# Swapping loop residues in a nanobody against a cupin domain

The target was a cupin type-2 domain-containing protein, a member of a family built around a small β-barrel. The chain used here may represent only one domain of the full protein.

Target sequence: MNKSPINKSDIHPINPLKGVYRKTLIYNDSVMLCHFTLEKNANIPMHSHKENQIGYVIKGQIKFLTDDNEFIVKEGDSYIFNSNEKHGALILENAEIIDIFNPSRQDYI

Starting nanobody (VHH) sequence: QLQLVESGGGLVQAGGSMRLSCAASRNIEYYTMGWHRQAPGKQRELVAKIYYGGTVYADSVKGRFTISRDNTKNTVYLQMNSLKVEDTAVYYCAANTVLSGEPYWGQGTQVTVSS

Backbone model:
């Protein structure tokens, strides 16, 4: 785990997928805060993970996909994906979001 | 199931160089690939990771080791230069989907650095 405060300008982004840039900002064993910069047309394939995920859209537009549904989020919207819920995303407009995971994603450290 | 097979390990003198290879059984384009190592009596530790756009190295190997990938050959490499006795370990290739947390592991290849 790391110490407060953390400014995103001090974190180098990880580029795990084309058009997807992650900054793991601050975390302990139970919660993790991440910032993402997402380029228009980036595709996040359907996937799942054990960690619960909630998010907030700082700017832009994202189409989220689940097994049974799809929905668009924009600036000010919040979303949740429960443990092991399959989800994917298509970035409709250049976006910034924050995601919070519970428990912390060890693969993001 | 993704299978990973390491090769290229062996005995090398301190100050020498060695290149490890990790062959994957299928396309690795959407995987974060990495190398870990485990010395006798120690926990497995990260050596290097390679993402779509960038790499991360353990402090102990920065400037000496280089991770690279060739997606057309489904292969990841670890170039190890200026080897030290403390680099002696079993080296494991690892793969995560960039979106899921549980890694796939190879069976490991021994690197022994003699003084």
């Amino acid at each position: 785990m790391n110490k407060s405060p953390i400014n995103k300008s001090d974190i180098h982004p990880i580029n795990p997928l084309k058009g997807v840039y992650r900054k793991t900002l601050i975390y302990n064993d139970s919660v993790m805060l991440c910032h993402f910069t997402l380029e228009k047309n980036a595709n996040i394939p359907m996937h799942s993970h054990k960690e619960n995920q909630i998010g907030y859209v700082i700017k832009g537009q994202i189409k989220f996909l689940t097994d049974d549904n799809e929905f668009i989020v924009k600036e000010g919207d919040s979303y949740i994906f429960n443990s092991n819920e399959k989800h994917g995303a298509l970035i409709l407009e250049n976006a910034e979001i924050i995601d919070i995971f519970n428990p912390s994603r060890q693969d993001y450290i | 199931q993704l299978q990973l097979v390491e090769s290229g390990g062996g005995l090398v003198q301190a100050g020498g160089s060695m290149r490890l290879s990790c062959a994957a059984s299928r396309n690795i384009e959407y995987y974060t690939m990495g190398w870990h190592r485990q010395a006798p009596g120690k926990q497995r530790e990260l050596v290097a990771k390679i993402y779509y756009g960038g790499t991360v190295y353990a402090d102990s190997v920065k400037g000496r080791f280089t991770i690279s990938r060739d997606n057309t050959k489904n292969t990841v490499y670890l170039q190890m230069n200026s080897l030290k006795v403390e680099d002696t370990a079993v080296y494991y290739c690892a793969a995560n989907t960039v979106l899921s947390g549980e890694p796939y592991w190879g069976q490991g290849t021994q690197v022994t650095v003699s003084s």

Residues are numbered sequentially along each chain, not by an antibody scheme. The site on the target consisted mostly of loops: I14 through K18, P45, H47 through H49, R105 and I109. It also included I44 on a strand and D107 and Y108 in a helix.

All structures and effects on binding described here were computed, and none was tested by experiment. Each trial made one or more swaps in the parent sequence, meaning the best design so far, and was compared with it. The starting nanobody could not be placed reliably on the target, so its contacts were unknown.

## The binding loops: CDR1, CDR2 and CDR3

Trial 1 combined Y51→V in CDR2 with L99→V in CDR3, at two positions with no known target partners. The pair underperformed in silico, and the binding mode remained uncertain. Both swaps shortened a side chain and may have removed useful packing surface, but their effects could not be separated.

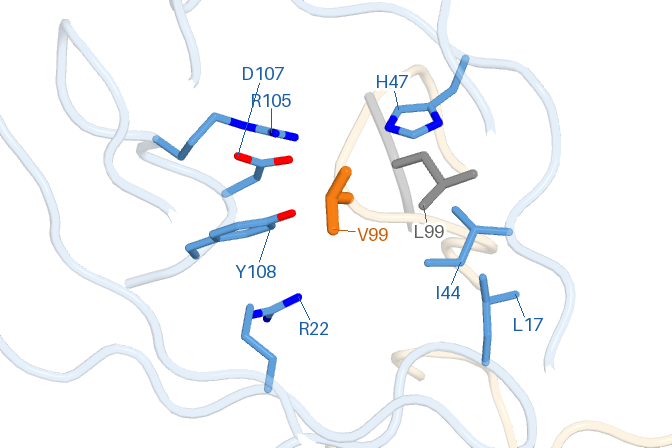
The L99→V swap is shown with target L17, I44, H47 and R105, with the old side chain gray, the new one orange and target residues blue. Each close-up shows one of several predicted models, with close polar atoms joined by dashes; the text follows the consensus of the predictions, so the two can differ.

Trial 2 removed the same CDR3 side chain entirely with L99→G. Predicted affinity fell, and no dependable placement emerged. Glycine offers little nonpolar surface and makes a loop more flexible, either of which could have mattered.

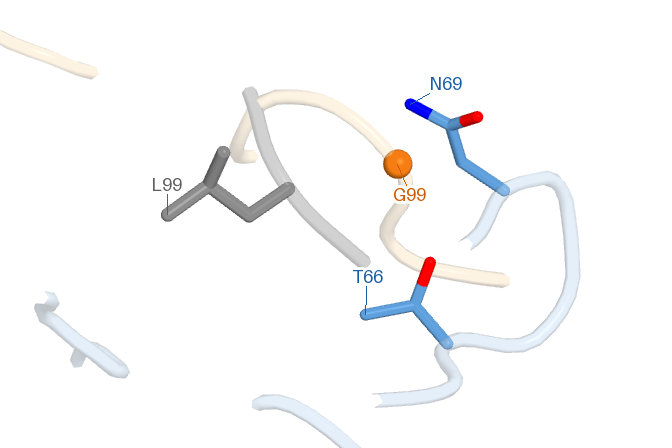
L99→G appears near target T66 and N69, with the old binder laid onto the new pose.

In trial 3, Y30→W enlarged an aromatic residue in CDR1. The variant was inferior by the score. Its position on the target was unresolved, so no contact could explain the result.

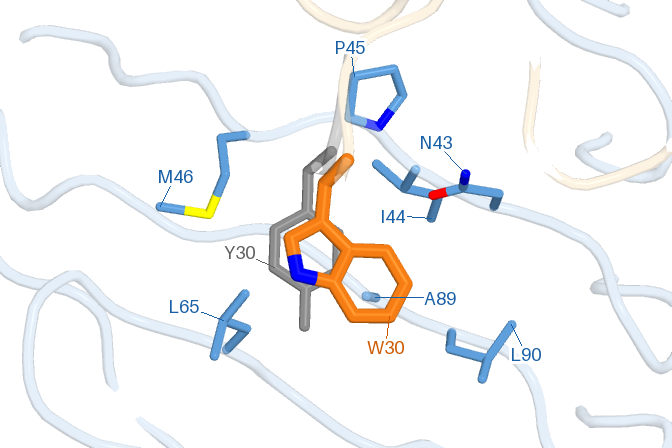
Y30→W is drawn with target I44, P45, M46 and L90, with the old binder superimposed on the new pose.

Trial 4 put a long, positively charged side chain into CDR3 through G101→K. This was predicted to destabilize the complex, again without a trustworthy geometry. The loop may have needed a backbone conformation that glycine adopts more easily.

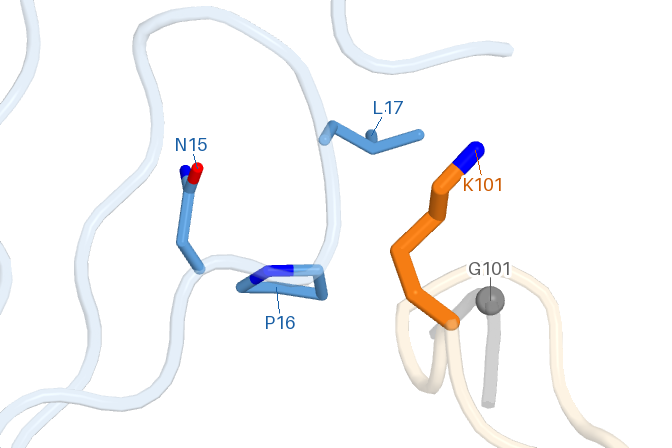
G101→K is shown beside target N15, P16 and L17, with the old binder overlaid on the new pose.

Trial 5 enlarged two CDR3 neighbors, S100→R and G101→Y. Predicted affinity decreased, and the contacts stayed undefined. The result fitted a preference for glycine at binder position 101, although the arginine could equally have been responsible.

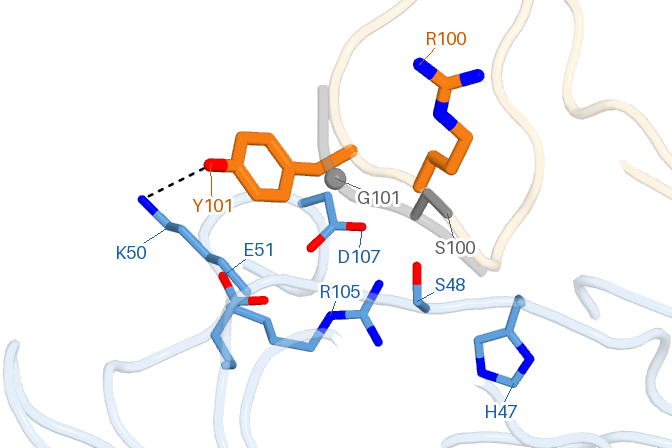
S100→R and G101→Y appear with target H47, S48, K50, E51, R105 and D107.

In trial 6, Y52→W exchanged a CDR2 tyrosine for the larger indole of tryptophan. It underperformed the parent sequence in silico. The model was too uncertain to show whether added bulk or the missing hydroxyl mattered.

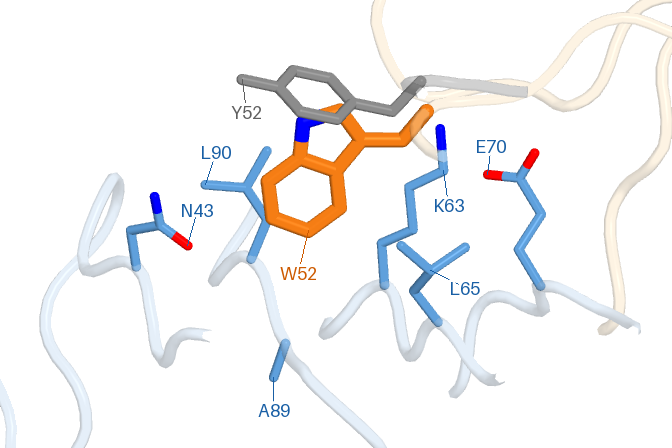
Y52→W is drawn near target N43, K63, L65 and L90, with the old binder laid onto the new pose.

Trial 7 paired a charge reversal, K49→D, with Y52→F, both in CDR2. Predicted affinity fell, with no settled binding mode. Both replacements tried for binder Y52 lacked its hydroxyl, but here the charge change offered another possible cause.

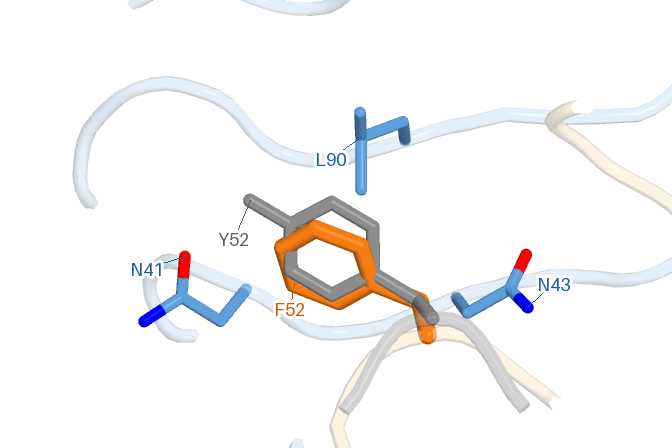
Y52→F is shown with target N41, N43 and L90, with the old binder aligned to the new pose.

Trial 8 introduced a polar ring into CDR3 with L99→H. The swap was predicted to destabilize the complex. No reliable contacts were available, though histidine may have been a poor substitute for a nonpolar side chain.

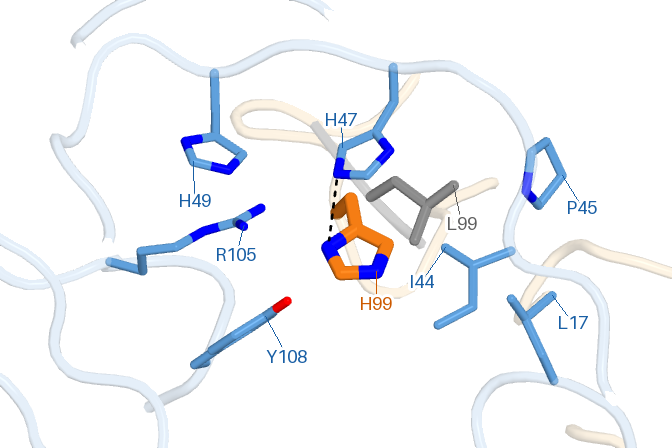
L99→H appears among target L17, I44, P45, H47 and R105.

Trial 9 tried a flexible amide at the same position, L99→Q. It was inferior by the score and left the placement in doubt. Together with the glycine and histidine variants, and less directly the valine, it suggested that leucine's size and hydrophobicity both suited this position.

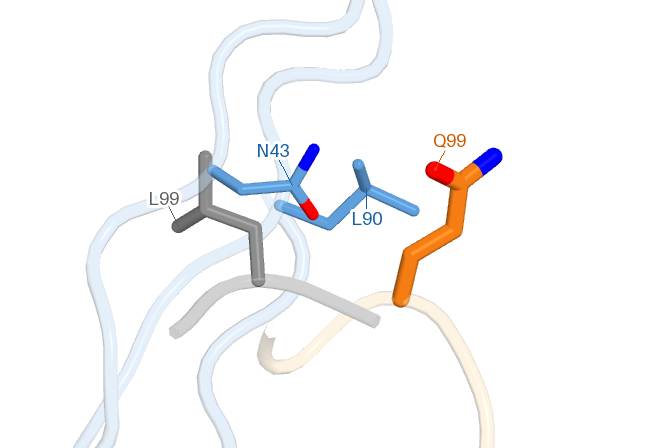
L99→Q is drawn beside target N43 and L90, with the old binder superimposed on the new pose.

## CDR2, CDR1 and the target's I14–K18 loop

Trial 10 removed a methyl group from CDR2 with T55→S. The parent sequence was still the starting nanobody, so the threonine had no assignable contacts. Predicted affinity rose, and the swap was carried forward.

The nanobody now had a well-defined position on the target, yet its S55 made no consistent contact there. The benefit was therefore probably indirect. Serine lacks threonine's β-branch and may have let CDR2 adopt a more suitable shape, though the contacts did not establish this.

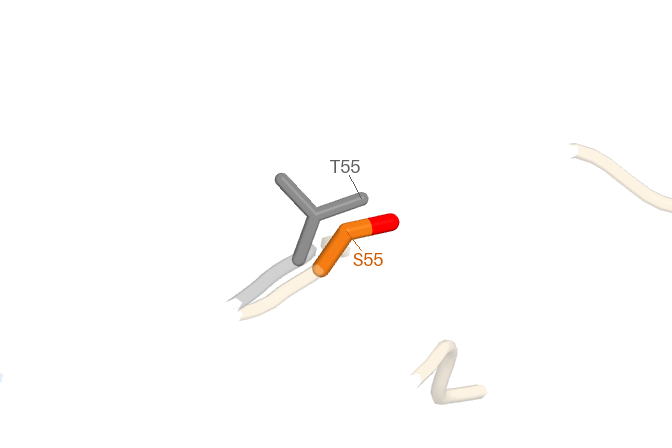
T55→S is shown with no target residue close enough to draw.

Trial 11 combined Y30→N with Y51→F. In the parent sequence, binder Y30 rested against target L17 and P45, while binder Y51 lay against target I14 and P16. The double swap underperformed in silico, and the defined binding mode was lost. Aromatic rings pack well against proline and aliphatic side chains, so removing the CDR1 ring was a plausible cause. A role for the hydroxyl of binder Y51 could not be excluded.

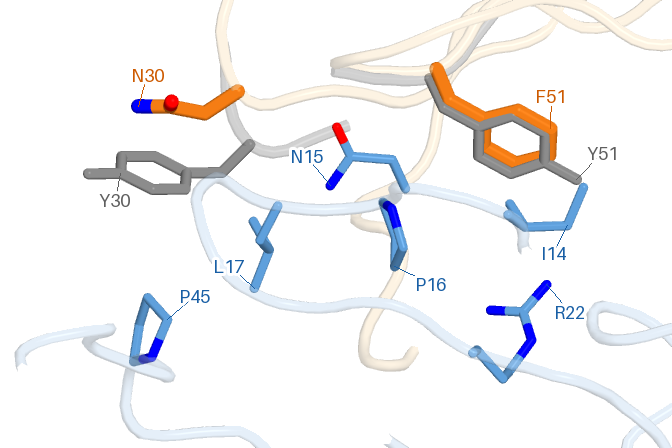
Y30→N and Y51→F appear with target I14, P16, L17 and P45.

In trial 12, Y51→D replaced the ring that met target I14 and P16 with a short, acidic side chain. Predicted affinity fell sharply, and the nanobody could no longer be placed with confidence. Aspartate probably gave up the packing while bringing a charge, which is costly to strip of water, next to a nonpolar patch.

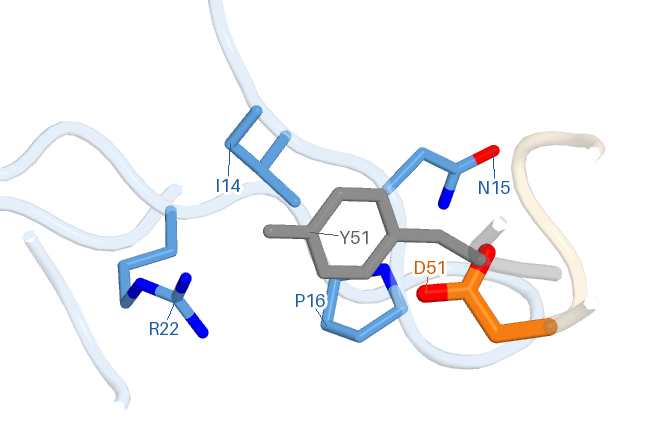
Y51→D is drawn with target I14, N15, P16 and R22.

## CDR3 near target D107, and the CDR2 side of the interface

Trial 13 made the swap N96→V in CDR3, where the asparagine only grazed target D107. The variant was far superior by the score and became the parent sequence, now carrying both S55 and V96.

Binder V96 packed against target D107, and binder V98 gained a contact with target P16. Valine cannot hydrogen bond through its side chain, but even a charged residue such as aspartate has carbon atoms to pack against. The gain two residues away suggested that the compact, β-branched valine also helped to position CDR3.

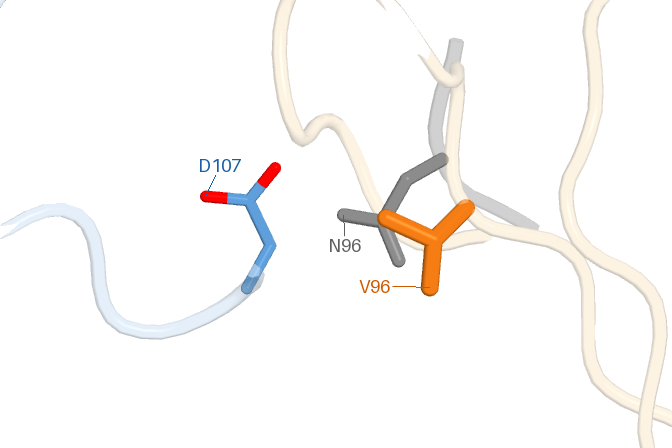
N96→V is shown next to target D107.

Trial 14 tested Y51→I, putting an aliphatic side chain where the tyrosine touched target I14 and P16. It was predicted to destabilize the complex severely, and the binding geometry became uncertain. Hydrophobicity alone was apparently insufficient. Every variant lacking binder Y51 had fared worse, which pointed to tyrosine's reach and flat ring, and possibly its hydroxyl.

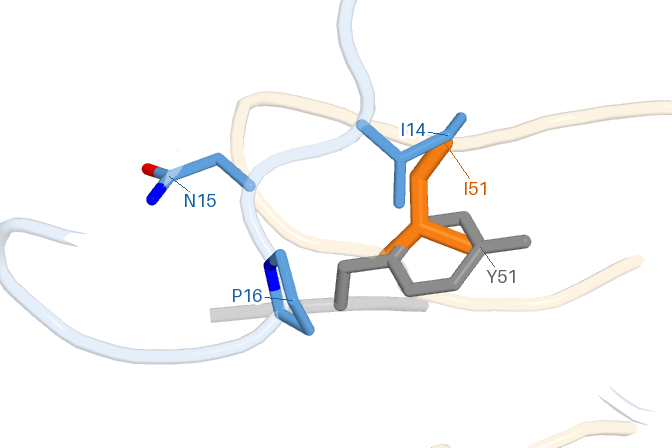
Y51→I appears with target I14, N15 and P16, with the variant laid onto the earlier design's pose.

Trial 15 joined G53→K in CDR2 with S100→T in CDR3. Binder G53 shared a backbone-to-backbone hydrogen bond with target N15, and binder S100 hydrogen bonded to the backbone of target S48. Predicted affinity decreased greatly, leaving no reliable pose to inspect. Lysine may have distorted a turn that depended on glycine, or threonine's extra methyl may have hindered the CDR3 hydrogen bond. Neither swap was tested alone.

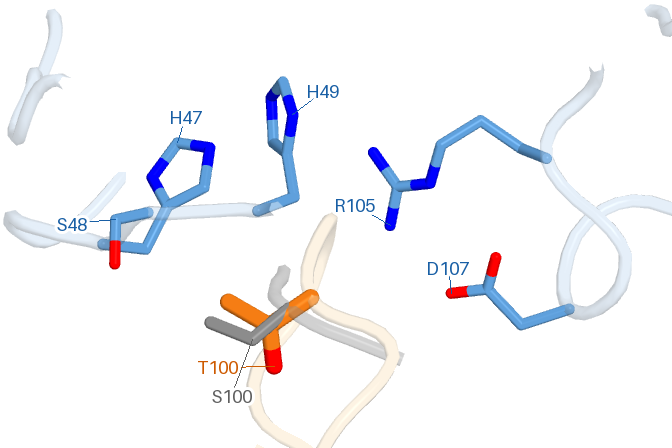
S100→T is drawn with target H47, S48, H49, R105 and D107.

In trial 16, V96→H replaced the valine that sat against target D107. The variant underperformed in silico by a wide margin. Histidine made only glancing contact with that aspartate, and binder L99 lost its packing against target L17. Like the original asparagine, histidine could in principle have hydrogen bonded to a carboxylate, yet neither engaged it closely. Shape therefore seemed to matter more here than polar pairing.

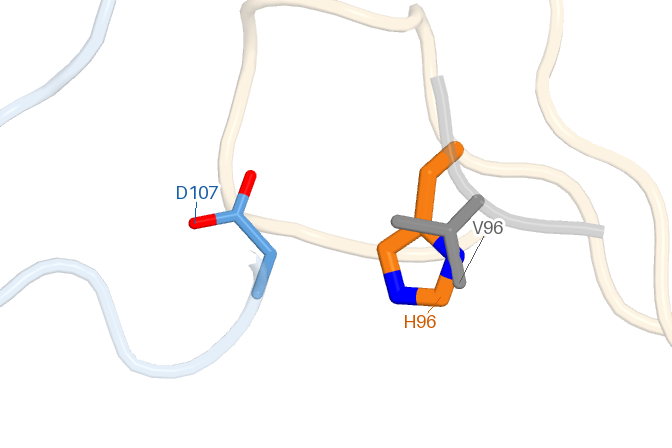
V96→H is shown beside target D107.

Trial 17 combined V56→N in CDR2 with T97→N in CDR3. Binder V56 had no persistent target partner, and binder T97 only brushed target D107. Predicted affinity increased, and both swaps were kept.

Binder N56 lightly touched target I14, while binder N97 skimmed target R105 and D107. Meanwhile, binder Y51 lost its packing against target P16, and binder L99 lost its packing against target L17 and I44. These contacts did not explain the gain, and neither swap could be credited separately. Asparagine may simply have suited the partly exposed rim of the interface. The result also suggested that losing the L99 contact with target L17 was not enough to explain trial 16.

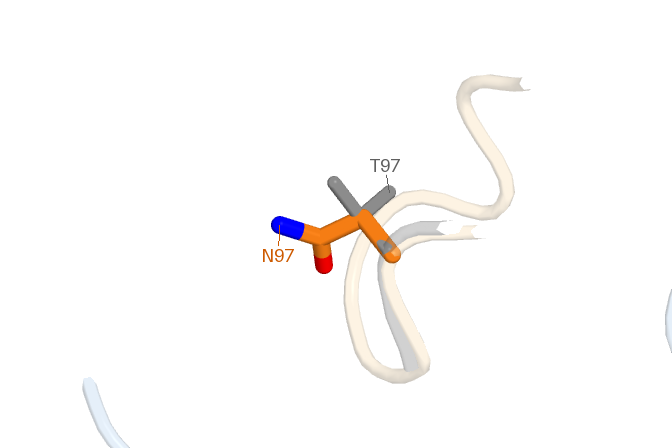
T97→N is shown without target residues, as none lay near enough to draw.

## The whole interface

The best design came from trial 17 and carried T55→S, V56→N, N96→V and T97→N. It far outperformed the starting nanobody in silico, and its interface was predicted with confidence.

Final sequence: QLQLVESGGGLVQAGGSMRLSCAASRNIEYYTMGWHRQAPGKQRELVAKIYYGGSNYADSVKGRFTISRDNTKNTVYLQMNSLKVEDTAVYYCAAVNVLSGEPYWGQGTQVTVSS

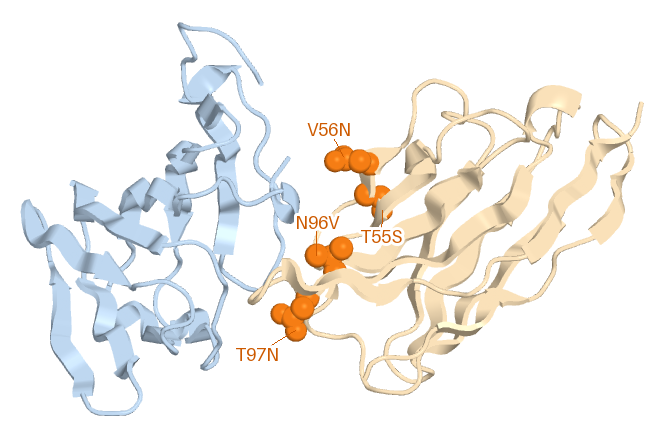
The whole final complex is shown with the target pale blue, the binder pale orange and the side chains that differ from the start as orange spheres.

The predictions favored a binder that covered the target's nonpolar loop residues with tyrosines. Binder Y30 lay against target L17 and P45, binder Y51 against target I14, and binder Y52 along target N15 through K18. The backbones of binder Y52 and G53 also hydrogen bonded to the backbone of target N15, an arrangement that probably depended on the shape of CDR2.

In CDR3, the predictions favored aliphatic side chains: valine at position 96 against target D107, valine at 98 against target P16 and L17, and leucine at 99 against target P45 and H47. That leucine also made a backbone hydrogen bond to target R105. Small polar residues were preferred at the binder's periphery, with serine at 55 and asparagines, tested only as a pair, at 56 and 97.

The clearest choices to avoid in the binder were aspartate or isoleucine at 51 and histidine or asparagine at 96. Weaker evidence, from uncertain poses or paired swaps, argued against shrinking L99 or making it polar, replacing Y30 or Y52, and adding bulk at G53, S100 or G101. Overall, the models favored keeping the tyrosines and loop glycines, with aliphatic packing from CDR3 and small polar side chains at the rim.